# Antibody Fv contacts on the Pescadillo BRCT domain

Target, the BRCT domain of the Nematostella vectensis Pescadillo homolog: RLKNLFSECKVFLSREVPRETLVFMIRSFGGQVSWDVSTAIGATFAETDESITHQIVDRPSQGHQFLSRYYIQPQWVADSINQGKLLPVEEYFP

Starting antibody Fv: VH: QVQLVQSGAEVKKPGASVKVSCKASGYNFKYLATNWMRQAPGQGLEWMGWIFAAWRQAKYADKFQGRVTFTLDTSISTAYMELSRLRSDDTAVYYCARLKLRSPELDYWGQGTLVTVSS VL: DVVMTQSPLSLPVTLGQPASISCRSSQSFDSKYQRDHFHWYLQKPGQSPQLLIYKASKRFSGVPDRFSGSGSGTDFTLKISRVEAEDVGVYYCMQALQEPFTFGQGTKLEIK

The two are predicted to dock like this:
């Protein structure tokens, strides 16, 4: 079901991505989402949370990366919503 | 269909370097990481690190930092592991394996490359 | 580093009988997410290791249903309901929760 599209996703937003729009999209479709507490109030988990499934980034890696999550561009979220399914992540690697 | 084929056995003297190749087929090489492990004769498995074309990044276990270098040639879907300043206790079978993200698990392995370091 | 300790290290089994291999981790795997980073491999004689069970309990493609994995916290178990001759080899548990990724010492399964 579309309203649960992101129900298995725990998403961390890097500082450089459009937070408000992404939070709205992810939560509206059943996903968990957080960001670094230093950038805005309301963060619920840290970047070091080992259960993060996806991290939204706008550029190639700038530091330590976790193999346990996907690093993908914001467009993946919008495109998955538009197609009603979780799209393959490989095309959205930065 | 997924296959990783490694280069042949090597005999080296202490102090030399060795470079092992791992040619991948049956999948998009850029999108899955290549891990390296070794297994000394009669011993268990030891993780050496990974290299990932999509991230343009490599990571090395601390034990090998400064002696091992991973490289890629994506045009021929091949990963390389070079280990320098070889010692007799580097004698082992070296394996490459494909790593799937998230879990991550090593789902397909190369056949192994025996490297023997002896005087 | 996360230490993975297997027992037994040597496991002689009568053909057709069940077998059980334990793996204890120095790191606890308390959530499903954490347990998803625990895997089992089989290295048959003269071969490279092959993925057997991933995410603690899921059988890899082509693995017979007589193999099952379970566990949580620090204790994981691989079970074979009826050992066949082709099951001979060394079984390794592995964790991929923290780098460096680490393997157990191996359990050598043999037919009596």
């Amino acid at each position: 079901r579309l309203k649960n599209l992101f129900s298995e996703c725990k998403v961390f937003l890097s500082r450089e991505v459009p937070r408000e729009t992404l939070v709205f999209m992810i939560r509206s479709f059943g996903g968990q989402v957080s960001w670094d507490v230093s950038t805005a109030i309301g963060a619920t988990f840290a970047e070091t949370d080992e259960s993060i499934t996806h991290q939204i980034v706008d550029r190639p890696s700038q530091g330590h990366q976790f193999l346990s999550r996907y690093y993908i561009q914001p467009q993946w979220v919008a495109d998955s919503i538009n197609q009603g399914k979780l799209l393959p992540v490989e095309e959205y690697f930065p | 269909q997924v296959q990783l084929v490694q280069s042949g056995a090597e005999v080296k003297k202490p102090g030399a370097s060795v470079k092992v190749s791992c040619k991948a087929s049956g999948y998009n090489f850029k999108y899955l990481a290549t891990n390296w492990m070794r297994q000394a004769p009669g011993q268990g498995l030891e993780w050496m690190g990974w290299i990932f074309a999509a991230w343009r990044q490599a990571k090395y276990a601390d034990k090998f930092q400064g002696r091992v270098t991973f490289t890629l040639d994506t045009s021929i879907s091949t990963a390389y592991m070079e280990l320098s300043r070889l010692r007799s206790d580097d004698t082992a079978v070296y394996y490459c394996a494909r790593l799937k993200l998230r879990s991550p698990e090593l789902d397909y392995w190369g056949q192994g490359t025996l490297v023997t370091v002896s005087s | 580093d996360v230490v993975m300790t297997q027992s037994p290290l040597s496991l002689p089994v009568t053909l057709g009988q069940p077998a059980s291999i334990s793996c204890r981790s120095s790191q606890s795997f308390d959530s499903k997410y954490q347990r998803d980073h625990f895997h089992w491999y089989l290295q048959k004689p003269g071969q490279s290791p092959q993925l057997l069970i991933y995410k603690a309990s899921k059988r890899f493609s082509g693995v017979p249903d007589r193999f099952s994995g379970s566990g949580s916290g620090t204790d994981f178990t691989l079970k074979i309901s009826r050992v066949e001759a082709e099951d001979v080899g060394v079984y390794y548990c592995m964790q991929a929760l923290q780098e460096p990724f680490t393997f157990g010492q191996g359990t050598k399964l043999e037919i009596k």

The site comprises target loop residues Gln65 to Arg69 and strand residues Tyr70 and Tyr71, together with Glu50, Ser51, Thr53, Glu90 and Phe93. All structures and binding effects here are computed, not measured. Numbering is sequential along each chain rather than by an antibody scheme.

## Heavy-chain CDR2 and CDR3

Trial 1 changes heavy-chain phenylalanine 52 to leucine, tryptophan 55 to leucine and arginine 102 to glutamine. Phe52 has no steady contact, Trp55 lies against target Gln65, Phe66, Leu67 and Tyr71, and Arg102 engages target Thr53 and Leu67 through Tyr70. Predicted affinity decreases relative to the parent sequence, meaning the best design so far. The complex cannot be modeled reliably, so contacts offer no explanation.

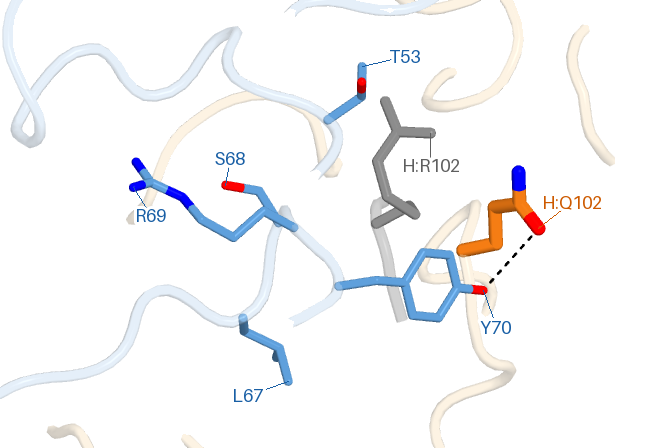
Heavy-chain arginine 102 (old side chain, gray) to glutamine (new, orange), with target Thr53 and Leu67 through Tyr70 (blue). Each close-up shows one of several predicted models, with close polar atoms joined by dashes; the text counts only contacts that most of the models share.

Trial 2 changes heavy-chain proline 104, which touches target Leu67, to leucine. This variant is predicted to bind far more tightly and becomes the parent sequence. Leu104 reaches target Leu67 and Ser68, and heavy-chain Phe52 now meets Leu67, although heavy-chain Leu99 and Arg102 lose some contact. A longer, more flexible nonpolar side chain probably fits the target loop better.

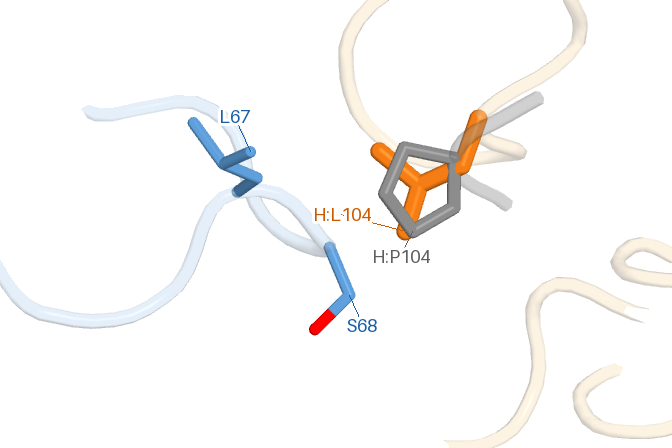
Heavy-chain proline 104 to leucine, with target Leu67 and Ser68.

Trial 3 changes heavy-chain tryptophan 55 to phenylalanine. Besides its earlier contacts, the tryptophan here hydrogen-bonds to target His64. Judged against the parent sequence, the modeled hold is looser. Phenylalanine keeps the other partners but loses His64, suggesting that the larger indole, with its NH donor, suits this surface better.

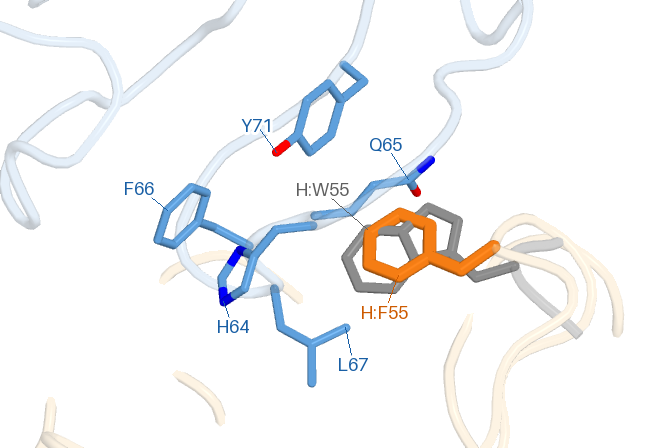
Heavy-chain tryptophan 55 to phenylalanine, with target His64 through Leu67 and Tyr71.

Trial 4 changes heavy-chain leucine 99 to valine and leucine 104 to phenylalanine. Leu99 grazes target Leu67, while Leu104 rests against target Leu67 and Ser68. As modeled, the pair appears to impair binding greatly. No dependable structure emerges, so crowding by the new ring is only a possibility.

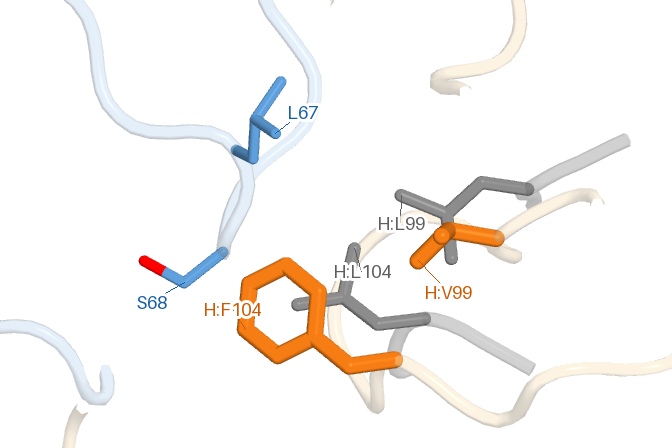
Heavy-chain leucine 104 to phenylalanine and leucine 99 to valine, with target Leu67 and Ser68.

## The light-chain edge and the central target loop

Trial 5 repeats heavy-chain tryptophan 55 to phenylalanine, adding light-chain alanine 56 to valine and alanine 96 to serine. Neither alanine steadily contacts the target. Computed affinity falls below that of the parent sequence. The new light-chain residues make no steady contact either, and target His64 is again lost. Given trial 3, the phenylalanine alone could account for this.

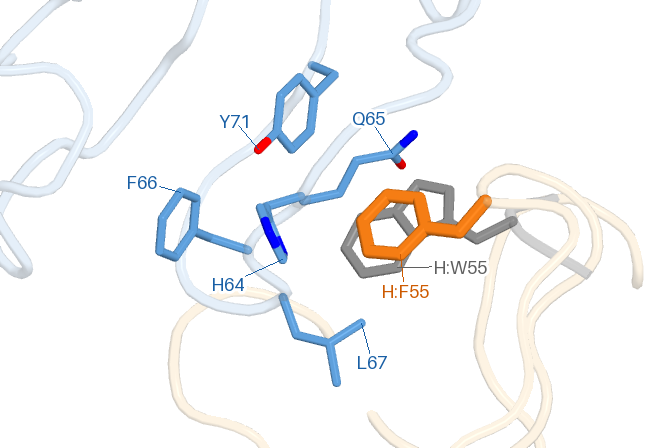
Heavy-chain tryptophan 55 to phenylalanine, beside target His64 through Leu67 and Tyr71.

Trial 6 changes heavy-chain leucine 101 to valine and light-chain tyrosine 33 to tryptophan. Leu101 touches target Leu67, Tyr70 and Phe93. Tyr33 lies along target Glu50, Ser51 and Thr53, with hydrogen bonds to Ser68 and the Glu50 backbone. The variant is predicted to bind far less tightly than the parent sequence. Valine retains only Tyr70, and tryptophan keeps Glu50 and Ser51 without hydrogen bonds. Valine may be too short, but neither substitution is isolated.

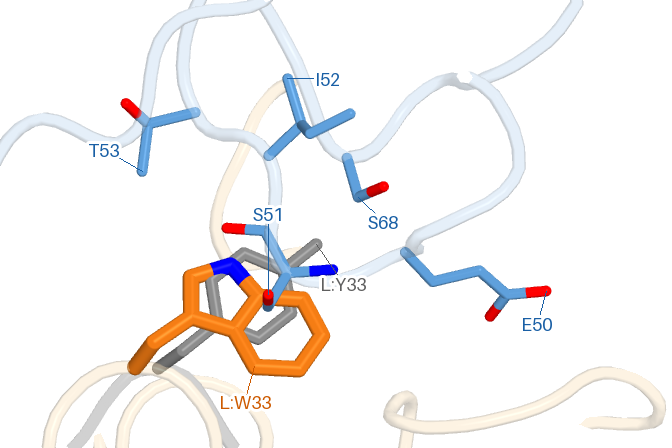
Light-chain tyrosine 33 to tryptophan, with target Glu50 through Thr53 and Ser68.

Trial 7 changes heavy-chain arginine 102 to asparagine and that same light-chain tyrosine 33 to methionine. Arg102 touches target Thr53 and Tyr70 and shares a backbone hydrogen bond with Leu67. Against the parent sequence, the predicted hold is far looser. The binding geometry is too uncertain to show why.

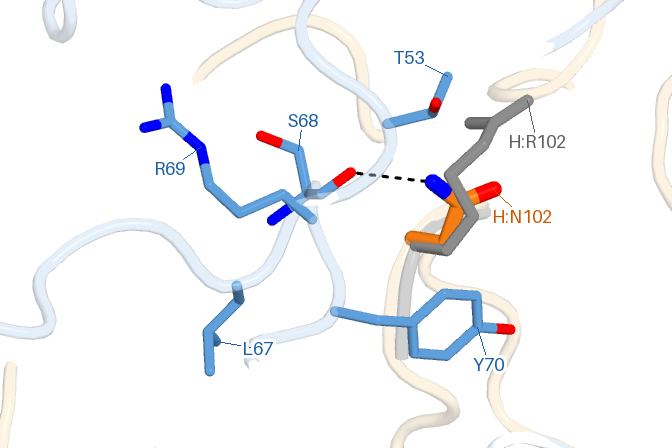
Heavy-chain arginine 102 to asparagine, with target Thr53 and Leu67 through Tyr70.

Trial 8 starts from the same contacts, changing heavy-chain arginine 102 to glutamine and light-chain tyrosine 33 to asparagine. In the model, this appears to weaken binding. Glutamine preserves the arginine's contacts and adds target Ser68, while asparagine engages only target Ser51, hydrogen-bonding to its backbone. Either the lost aromatic surface or the lost positive charge could be responsible.

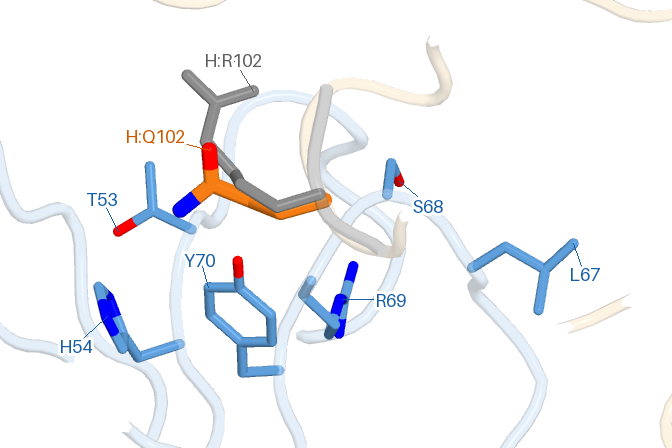
Heavy-chain arginine 102 to glutamine, with target Thr53, His54 and Leu67 through Tyr70.

Trial 9 changes heavy-chain tryptophan 55 to glutamine and light-chain tyrosine 33 to asparagine, replacing the rings beside target Phe66 and Glu50, respectively. Expected affinity decreases relative to the parent sequence. Glutamine hydrogen-bonds to target Gln65 but reaches nothing else, and asparagine touches only target Ser51. Small amides probably cannot replace broad aromatic contact.

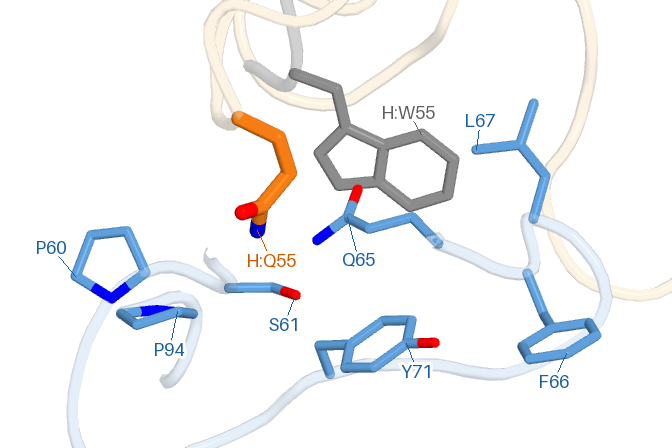
Heavy-chain tryptophan 55 to glutamine, with target residues including Gln65 through Leu67 and Tyr71.

Trial 10 changes heavy-chain leucine 101, which sits among target Leu67, Tyr70 and Phe93, to lysine. The variant is computed to bind less tightly than the parent sequence. Lysine keeps Tyr70 and hydrogen-bonds to the target backbone at Leu67 and Arg69, while heavy-chain Arg102 loses its backbone bond to Leu67. The new polar bonds apparently do not repay placing a charge among hydrophobic residues.

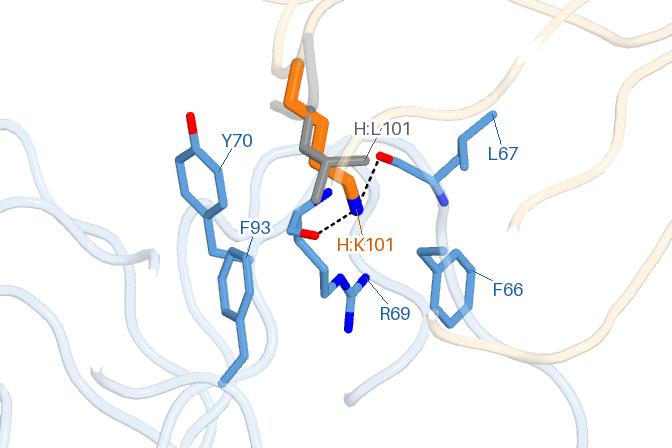
Heavy-chain leucine 101 to lysine, with target Phe66, Leu67, Arg69, Tyr70 and Phe93.

## Around target Phe93 and Ser68

Trial 11 changes heavy-chain alanine 54 to asparagine and light-chain histidine 37 to lysine. Ala54 has no steady contact in the parent sequence, and His37 only brushes target Ser68. The predicted hold is firmer, and both substitutions carry forward. Asparagine grazes target Phe93, and lysine grazes Ser68. Heavy-chain Arg102 regains contact with target Ser68 and Arg69, while light-chain Tyr33 loses its hydrogen bonds. These mixed shifts do not clearly explain the gain.

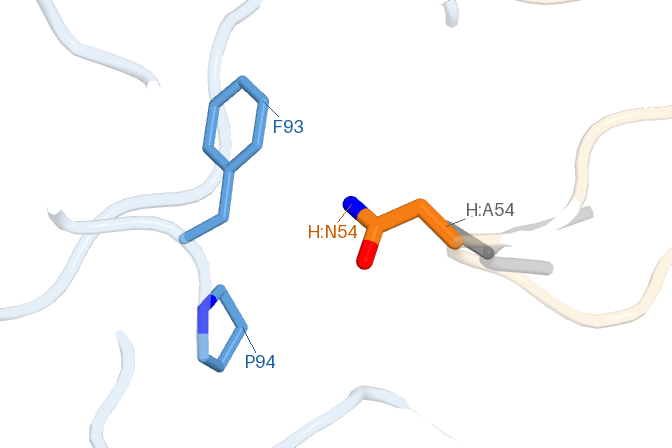
Heavy-chain alanine 54 to asparagine, with target Phe93 and Pro94.

## Target Glu50 and the surface around Leu67

Trial 12 changes heavy-chain leucine 99 to arginine and light-chain tyrosine 33 to aspartate. Leu99 skims target Leu67, and Tyr33 rests against target Glu50 and Ser51. The modeled pair appears to impair binding severely. No reliable complex is available, though a charge near Leu67 and repulsion from Glu50 are both plausible costs.

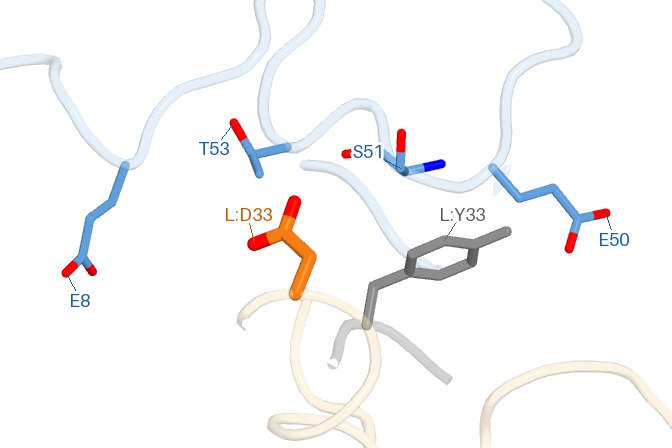
Light-chain tyrosine 33 to aspartate, with target Glu8, Glu50, Ser51 and Thr53.

Trial 13 changes heavy-chain tryptophan 55, now covering target Gln65, Phe66, Leu67 and Tyr71, to isoleucine. Predicted affinity drops far below that of the parent sequence. Only the Gln65 contact survives, suggesting that hydrophobicity is insufficient without the reach of a broad ring.

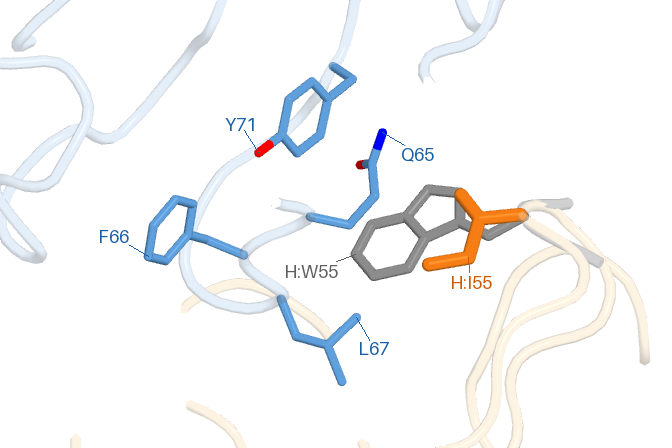
Heavy-chain tryptophan 55 to isoleucine, with target Gln65 through Leu67 and Tyr71.

Trial 14 changes heavy-chain alanine 33 to proline and leucine 99 to isoleucine, plus light-chain tyrosine 33 to tryptophan. The alanine has no steady contact, the leucine grazes target Leu67, and the tyrosine meets target Glu50 and Ser51. The variant is predicted to bind more tightly and becomes the parent sequence. Proline reaches Leu67, isoleucine makes no steady contact, and tryptophan keeps the tyrosine's partners. The proline contact may help, but no substitution is isolated. Tryptophan's acceptance here points toward the valine as the problem in trial 6, although the backgrounds differ.

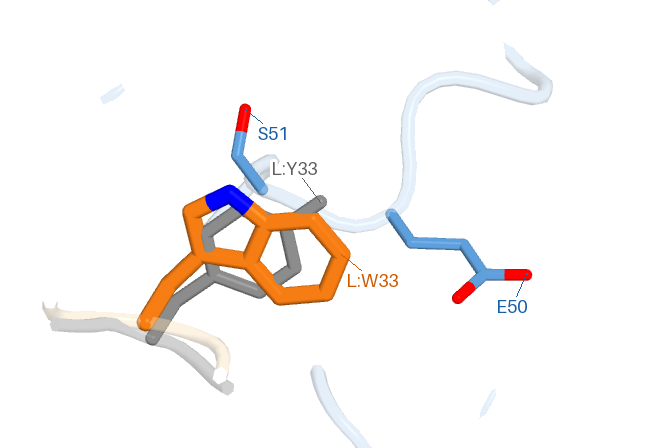
Light-chain tyrosine 33 to tryptophan, with target Glu50 and Ser51.

Trial 15 changes heavy-chain tryptophan 50 to tyrosine and tryptophan 55 to valine, plus light-chain tryptophan 33 to arginine. Trp50 touches target Leu67, Trp55 spans target Gln65 through Leu67 and Tyr71, and Trp33 meets target Glu50 and Ser51. Judged against the parent sequence, the computed hold is far looser. Tyrosine keeps Leu67, but valine retains only Gln65 and arginine only Ser51. Lost aromatic coverage is the likely cost, consistent with trial 13.

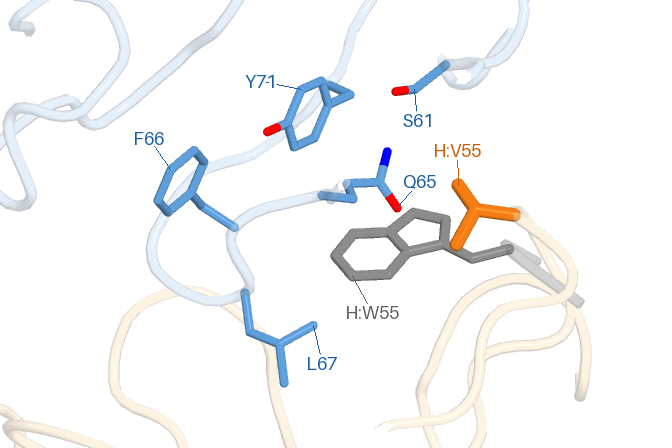
Heavy-chain tryptophan 55 to valine, with target Ser61, Gln65 through Leu67 and Tyr71.

## The whole interface

The best design comes from trial 14 and is predicted to bind far better than the start, with a confidently modeled interface. Its substituted residues are heavy-chain Pro33, Asn54, Ile99 and Leu104, and light-chain Trp33 and Lys37.

Final sequence: VH: QVQLVQSGAEVKKPGASVKVSCKASGYNFKYLPTNWMRQAPGQGLEWMGWIFANWRQAKYADKFQGRVTFTLDTSISTAYMELSRLRSDDTAVYYCARIKLRSLELDYWGQGTLVTVSS VL: DVVMTQSPLSLPVTLGQPASISCRSSQSFDSKWQRDKFHWYLQKPGQSPQLLIYKASKRFSGVPDRFSGSGSGTDFTLKISRVEAEDVGVYYCMQALQEPFTFGQGTKLEIK

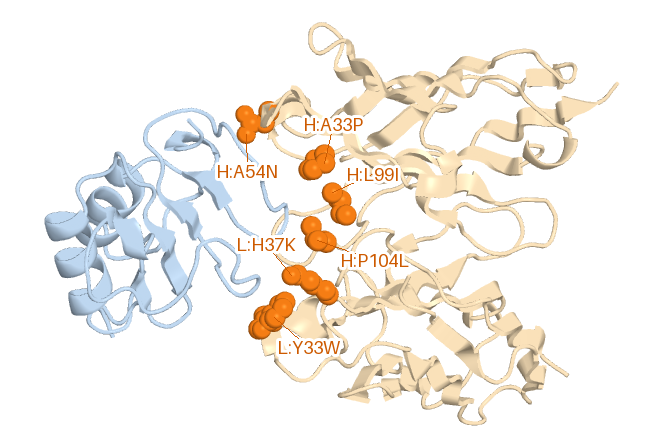
The final complex, with the target pale blue, the binder pale orange and side chains that differ from the start as orange spheres.

The predictions favor a nonpolar enclosure around target Leu67, formed by heavy-chain Pro33, Trp50, Phe52, Trp55, Leu101 and Leu104. Single substitutions give the clearest heavy-chain preferences: leucine over proline at 104, leucine over lysine at 101, and tryptophan over phenylalanine or isoleucine at 55. Combined substitutions more tentatively favor arginine at heavy-chain 102, beside target Thr53 and Tyr70, and an aromatic ring at light-chain 33, against target Glu50 and Ser51. Heavy-chain Tyr31 covers target Glu90 and Phe93 but is untested. The predictions discourage shrinking the rings at heavy-chain 55 and light-chain 33, or trading nonpolar contact around target Leu67 for charge, even when new hydrogen bonds form.